Student: What is the target, and where does the binder sit?

Tutor: It is a DUF4890 domain-containing protein from Bacteroidota. The site is a long helical surface, running from hydrophobic residues and serines to a polar stretch bearing arginines, and two helices of a 92-residue minibinder lie along it. All structures and binding outcomes here are computed predictions, not measurements.

Student: The target sequence is: MRKKILLLTAFSFVFSNMSFAQNFERVVRQQKASINSIYKKKRIAQREYYKLMDEQHVIGNTIKKYKRDGYFSPEEKNKIAAKQRRAADRIRRYQRNRERY

The starting binder is: SHRLRRLLRRQLRQFLDQLQQNLVMFTNLSRLILENQKDLIEINEEEKGKDEEEKKKAKEEIKKEIKELKKMLIETIIQIIITIIMIIIINQ

Predicted structure:
């Protein structure tokens, strides 16, 4: 029982660290798809579209940089998660503000 | 021990955060798929005005987008299931 619990605990730490990069990359893909959808439906202006997509490119490049180092530190994970949270908030705000140009 | 319990609680919070993120992702992907399916239906219901070749290209592009969204949705579902299993294991 103790040996089994230790193996499962070690596996959960390894799995958690490996899955963060895949999850972050999937969020970038989903947020880009959302931005394209609301732009096609004219819910945001062209200027807002480019600002949102530029933010996604910056986030994507940051993920690639951290992934190249071989794993994500807790600090790096928090930084990416915060950037993606702010991006999600901005997508919602721009739809409410509806930039007219 | 006390240290192991703290580590497991921290790991549990991380998995709960991942679950929440993936549930939001599931909702967003489902909505995007439905919106694209609606767009596809609307193109099929157009009676006139557009070149049939242009309509065919537009439908193909929408179908490709739906396929990519469904792939992401499947990945998200798998991650949710695995994360729930890990939460159950930690709480034993």
């Amino acid at each position: 029982m103790r040996k089994k619990i230790l193996l499962l605990t070690a596996f959960s730490f390894v799995f958690s660290n490996m899955s963060f990069a895949q999850n972050f990359e999937r969020v970038v893909r989903q947020q880009k798809a959302s931005i394209n959808s609301i732009y096609k439906k004219k819910r945001i202006a062209q200027r807002e579209y480019y600002k949102l997509m530029d933010e996604q490119h910056v986030i994507g490049n940051t993920i690639k940089k951290y992934k190249r180092d071989g794993y994500f530190s807790p600090e790096e994970k928090n930084k990416i998660a915060a950037k993606q949270r702010r991006a999600a908030d901005r997508i919602r705000r721009y739809q409410r503000n509806r930039e007219r140009y | 021990s006390h240290r192991l319990r703290r580590l497991l609680r921290r790991q549990l919070r991380q998995f709960l955060d991942q679950l929440q993120q993936n549930l939001v992702m599931f909702t967003n992907l489902s909505r995007l798929i439905l919106e694209n399916q609606k767009d596809l239906i609307e193109i099929n219901e157009e009676e006139k005005g557009k070149d049939e070749e242009e309509k065919k290209k537009a439908k193909e592009e929408i179908k490709k987008e739906i396929k990519e969204l469904k792939k992401m949705l499947i990945e998200t579902i798998i991650q949710i299931i695995i994360t729930i299993i890990m939460i159950i294991i930690i709480n034993q």

That design is our first reference. Round one is F15Y+I89L. Binder Phe15 rests against target Ser12, Phe15 and Ser16, and binder Ile89 against target Leu8. Is the predicted effect on affinity positive, negative or null?

Tutor: Positive, so both mutations enter the reference. Tyr15 keeps the packing against target Phe15 and Ser16 and hydrogen-bonds to Ser12's side chain and backbone, while Leu89 only grazes target Leu8. Binder Gln11 also gains a bond to Ser12. The added hydroxyl plausibly suits this serine, but neither mutation is tested alone.

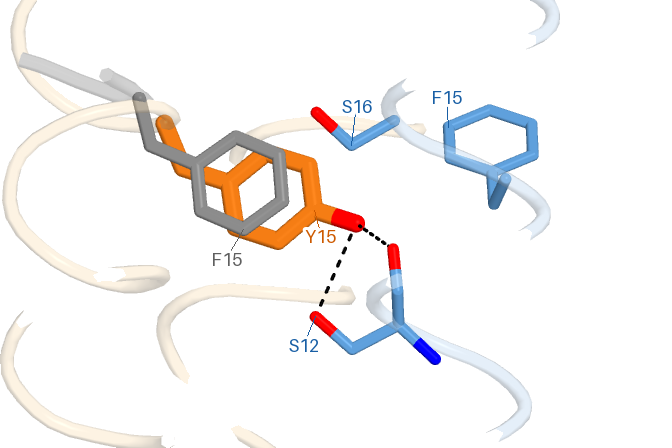
F15Y beside target Ser12, Phe15 and Ser16, with the old side chain gray, the new one orange and target residues blue. Dashes in these pictures mark polar contacts in a single prediction; only those that persist from model to model count as bonds in the text.

Student: Binder Gln79 lightly brushes target Phe15, Ser19, Gln22, Asn23 and Arg26. Does Q79Y give the target a stronger predicted partner than the reference?

Tutor: No, an equivalent one, so Gln79 stays. The ring settles against target Phe15, Ser19, Gln22 and Arg26, but covering this largely polar patch apparently adds little.

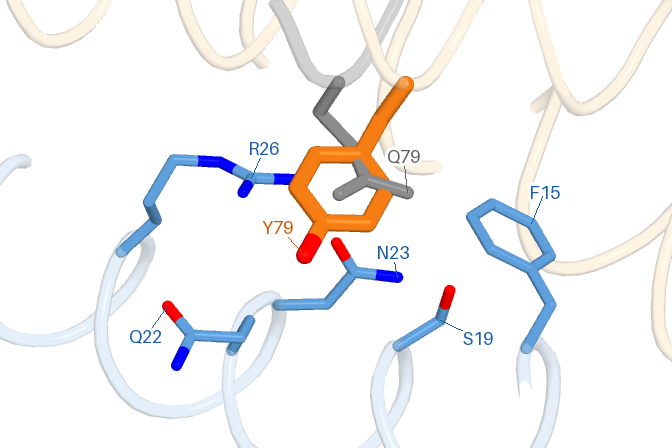
Q79Y with target Phe15, Ser19, Gln22, Asn23 and Arg26.

Student: Binder Asn22 hydrogen-bonds to target Arg26. Comment on whether N22F favours or disfavours modelled binding.

Tutor: It strongly disfavours it and is dropped. Phe22 lies against target Asn23 without bonding to Arg26, and hydrogen bonds to target Ser12 and Ser37 also disappear. A bulky nonpolar ring probably cannot replace the amide's polar contact.

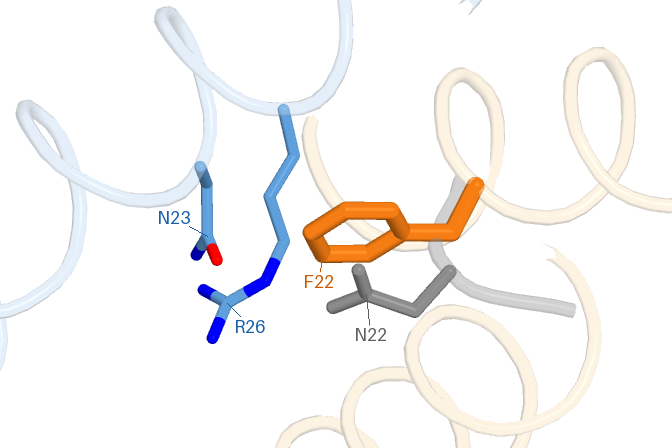
N22F with target Asn23 and Arg26.

Student: Next is E35D+I90L. Binder Glu35 hydrogen-bonds to target Ser37 and forms a salt bridge with Lys41; binder Ile90 hardly reaches target Leu8 and Ser12. What is the effect on predicted affinity?

Tutor: Null, and neither is kept. The shorter Asp35 holds the salt bridge but loses Ser37, while Leu90 meets target Leu8. The changes may each be minor, or may cancel.

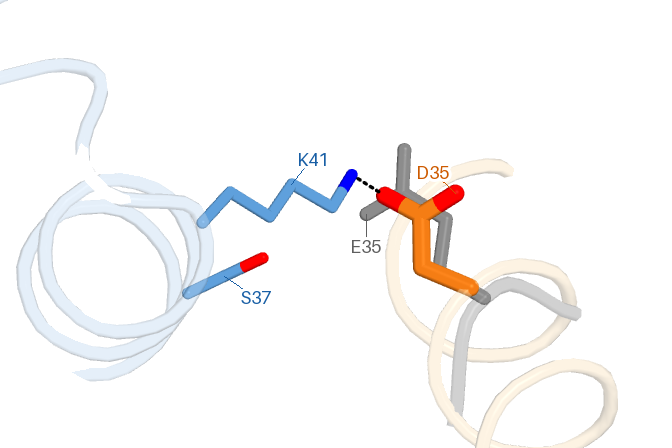
E35D with target Ser37 and Lys41.

Student: Binder Leu29 sits against target Gln30. Is L29H expected to make a stronger partner?

Tutor: No, a weaker one, so Leu29 remains. His29 still meets Gln30, but the binder shifts, gaining contact with target Pro74 and losing packing against Ile5, Leu6 and Thr9. The polar ring may fit the original arrangement less well than leucine.

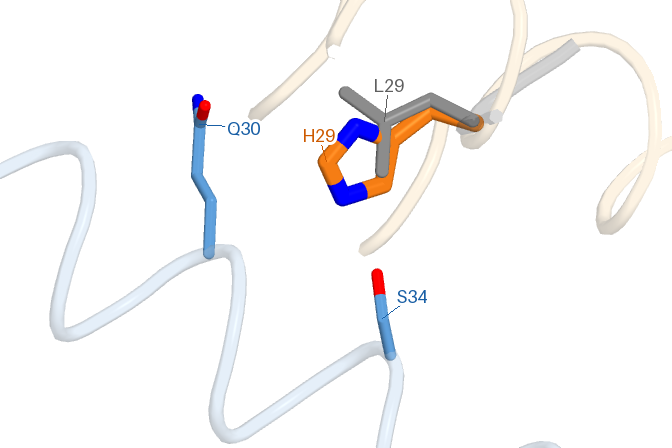
L29H with target Gln30 and Ser34, the old binder laid onto the new pose.

Student: Binder Leu4 contacts target Ile5, Leu6 and Thr9. Does L4Y favour or disfavour predicted binding?

Tutor: It does neither, and the reference stands. Tyr4 covers Ile5 and Leu6 but no longer Thr9. This hydrophobic end of the site seems to accept either side chain.

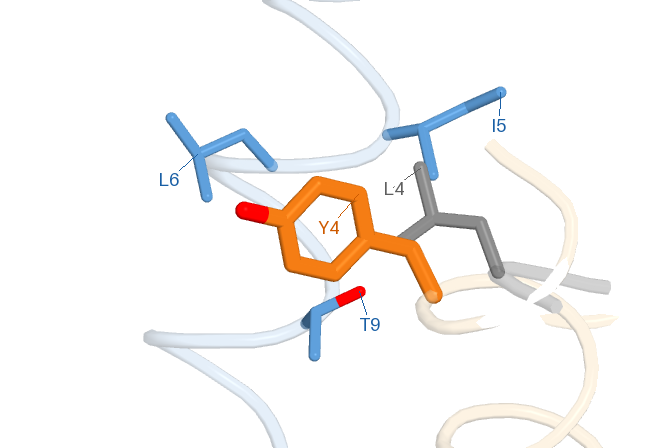
L4Y with target Ile5, Leu6 and Thr9.

Student: Binder Gln14 just skims target Ser16. Is the computed effect of Q14E on affinity positive, negative or null?

Tutor: Positive, and it joins the reference. Glu14 hydrogen-bonds to target Ser16, leans on Phe20 and forms a salt bridge with Lys77. Glutamate is nearly the same shape as glutamine, so the likely advantage is a negative charge within reach of that lysine.

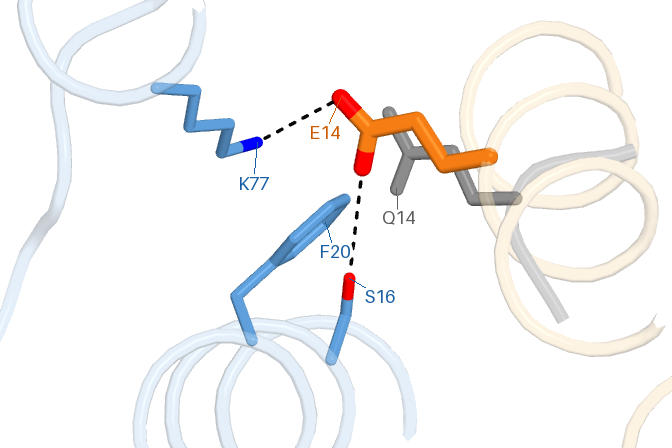
Q14E with target Ser16, Phe20 and Lys77.

Student: N22I replaces binder Asn22, the hydrogen-bond partner of target Arg26. Does the target get a stronger partner in the prediction?

Tutor: No, a weaker one, and it is discarded. Ile22 touches target Asn23, while Arg26 loses the hydrogen bond, its packing with binder Met72 and its salt bridge with binder Glu75. As with phenylalanine, removing the amide appears to unsettle polar contacts.

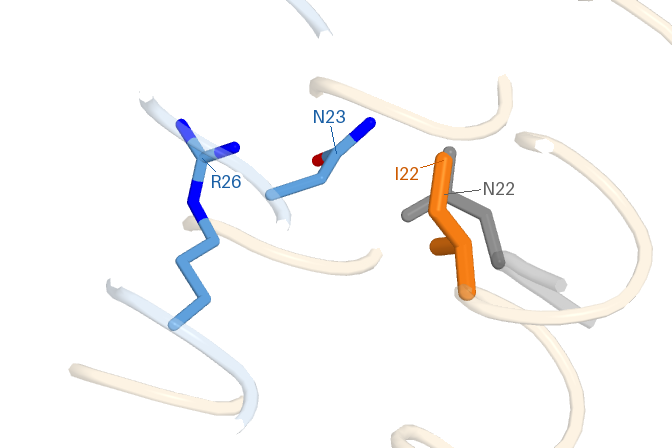
N22I with target Asn23 and Arg26.

Student: Binder Leu8 rests on target Thr9, and binder Met86 on target Phe11, Ser12 and Phe15. Comment on how L8Q+M86L affects modelled binding.

Tutor: It disfavours binding by a wide margin, so neither is kept. Gln8 only grazes target Ile5, Leu86 retains just target Phe15, and binder Gln11 loses its bond to Ser12. Lost hydrophobic packing is a plausible cause, though the blame cannot be divided between the mutations.

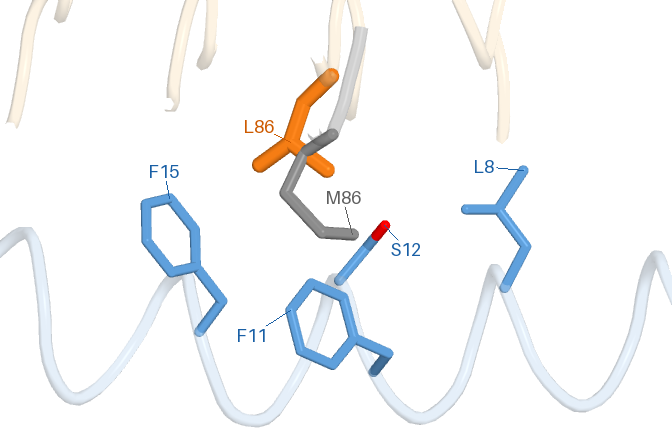
M86L with target Leu8, Phe11, Ser12 and Phe15.

Student: Binder Asn28 lies against target Gln30. What effect is N28L predicted to have on affinity?

Tutor: A large negative one, so Asn28 stays. The binder adopts a different pose, with Leu28 against target Gln84 and Arg85. A polar residue here may help specify the original placement, but after such a move local contacts say little about the cause.

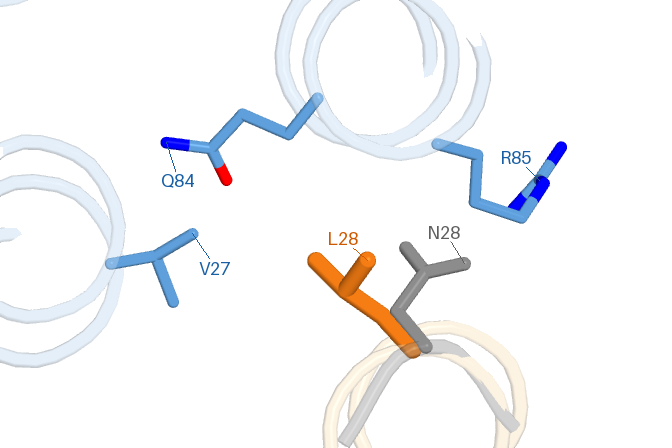
N28L with target Val27, Gln84 and Arg85, the old binder laid onto the new pose.

Student: Binder Leu32 covers target Ala33 and Ser34. Does L32N make a stronger predicted partner than the reference?

Tutor: No, an equivalent one, and it is not adopted. Asn32 hydrogen-bonds to Ser34, while binder Glu35 loses its salt bridge with target Lys41. These small target residues seem to accommodate either packing or a polar bond.

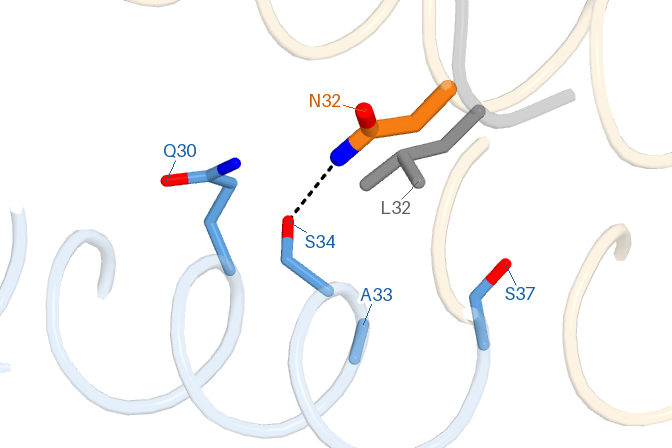
L32N with target Gln30, Ala33, Ser34 and Ser37.

Student: Binder Glu75 lies along target Arg26 and forms salt bridges with both Arg26 and Arg29. Does E75W favour or disfavour computed binding?

Tutor: It disfavours it heavily, so Glu75 is retained. Trp75 scarcely reaches Arg26, and both bridges vanish. The paired arginines probably need a countercharge, which a large neutral ring cannot supply.

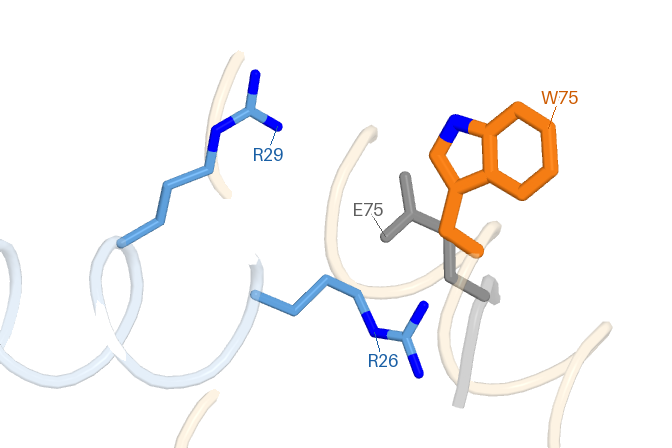
E75W with target Arg26 and Arg29.

Student: Now L4E+E35L. In the current reference, binder Leu4 only brushes target Ile5 and Thr9, and binder Glu35 pairs with target Lys41. Is the predicted effect positive, negative or null?

Tutor: Strongly negative, and both are dropped. Glu4 lies against target Ile5 and Leu6, while Leu35 makes little contact with Ser37 or Lys41. Charge beside hydrophobic residues could be costly, as could the lost salt bridge, although binder Asp39 picks up Lys41. This round cannot separate the two.

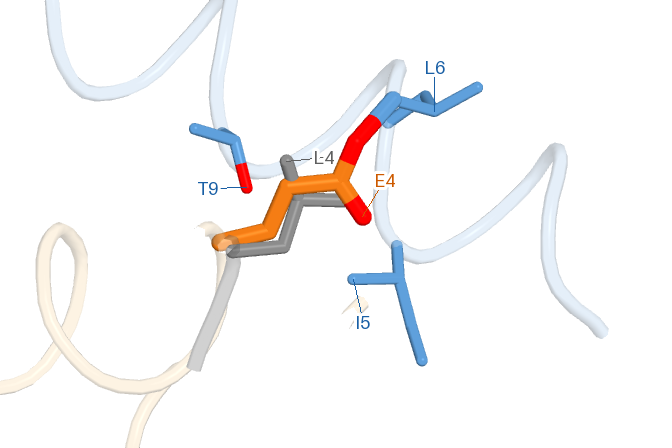
L4E with target Ile5, Leu6 and Thr9.

Student: Binder Leu89 now rests against target Leu8. Is L89A expected to give the target a stronger partner?

Tutor: No, a comparable one, so the reference is unchanged. Ala89 almost loses touch with Leu8, suggesting that this peripheral contact contributes little.

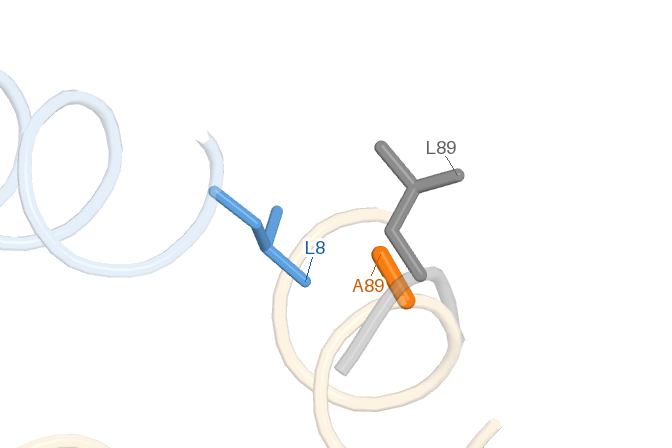
L89A with target Leu8.

Student: Binder Gln21 has no consistent contact with the target. Comment on whether Q21M favours or disfavours predicted binding.

Tutor: It favours binding and is carried into the reference. Met21 nestles against target Asn23, Phe24 and Val27. Binder Gln18 gains contact with target Ser19 and a hydrogen bond to the Phe20 backbone, and binder Asp39 replaces Glu35 at target Lys41. A flexible nonpolar chain probably exploits a hydrophobic patch that glutamine leaves unused.

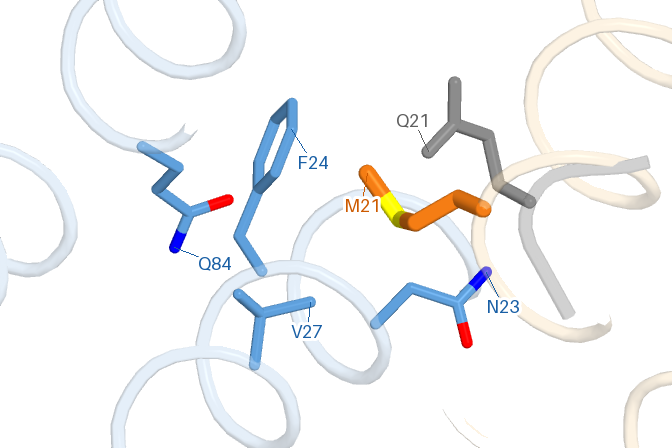
Q21M with target Asn23, Phe24, Val27 and Gln84.

Student: Binder Asn22 now hydrogen-bonds to both target Asn23 and Arg26. What is the effect of N22D on modelled affinity?

Tutor: Negative, and large, so Asn22 stays. Asp22 forms a salt bridge with Arg26 but loses Asn23, and binder Gln18 loses its bonds to target Asn23 and the Phe20 backbone. Asparagine's side chain both donates and accepts hydrogen bonds. Aspartate, isoleucine and phenylalanine cannot do both, which may explain why all three fare worse.

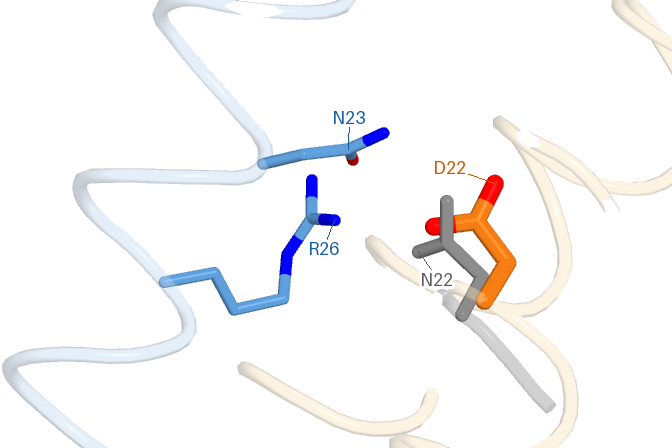
N22D with target Asn23 and Arg26.

Student: Binder Thr76 now only skims target Arg26, and binder Gln79 hydrogen-bonds to target Gln22. Does T76L+Q79F make a stronger predicted partner?

Tutor: No, a weaker one, and neither is kept. Leu76 remains marginal, while Phe79 presses against target Ser19, Gln22, Asn23 and Arg26. That arginine loses its bonds to binder Asn22 and Glu75, the likely cost. Tyrosine at binder position 79 is tolerated in an earlier reference, so the ring alone cannot be blamed.

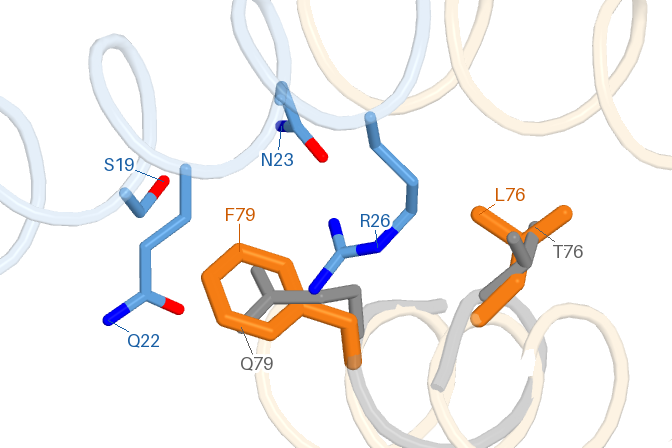
Q79F and T76L with target Ser19, Gln22, Asn23 and Arg26.

Student: Binder Leu7 makes glancing contact with target Thr9. Does L7V favour or disfavour computed binding?

Tutor: It does neither, so Leu7 remains. Val7 touches Thr9 just as lightly, so there is probably little to gain or lose by this trimming.

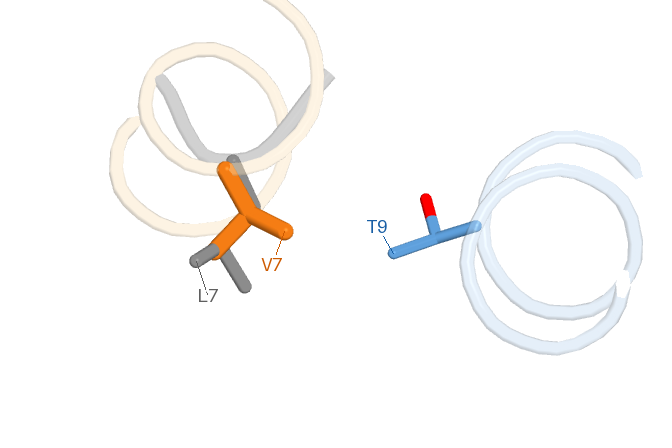
L7V with target Thr9.

Student: Which design comes out best overall?

Tutor: The one carrying Q14E+F15Y+Q21M+I89L. It is predicted to bind far better than the start, with a confidently modelled interface. Its sequence is: SHRLRRLLRRQLREYLDQLQMNLVMFTNLSRLILENQKDLIEINEEEKGKDEEEKKKAKEEIKKEIKELKKMLIETIIQIIITIIMIILINQ

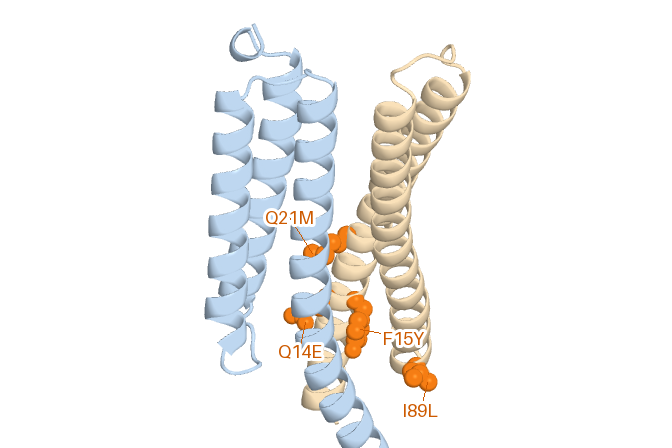
The whole final complex, with the target pale blue, the binder pale orange and side chains that differ from the start as orange spheres.

Student: What does this target want from a binder?

Tutor: On the binder's first helix, the predictions favour an acid at 14 facing target Lys77 and a flexible hydrophobic residue at 21 against target Phe24 and Val27. Tyrosine at 15, bonding to target Ser12, also looks useful, although it arrives together with I89L. Around target Arg26 they favour a polar network: a neutral amide at binder position 22, also reaching target Asn23, and an acid at 75, also reaching target Arg29.

They also favour keeping binder Asn28 and Leu29 beside target Gln30, and the nonpolar pair of binder Leu8 and Met86 against target Thr9, Phe11 and Phe15. Binder positions 7, 32 and 89 tolerate the substitutions tried, as position 4 does tyrosine.

The changes to avoid are those that disturb the bonds around target Arg26 and Asn23 or move the binder from its pose. In these predictions, an added ring or salt bridge is no gain when it costs the neighbouring hydrogen bonds.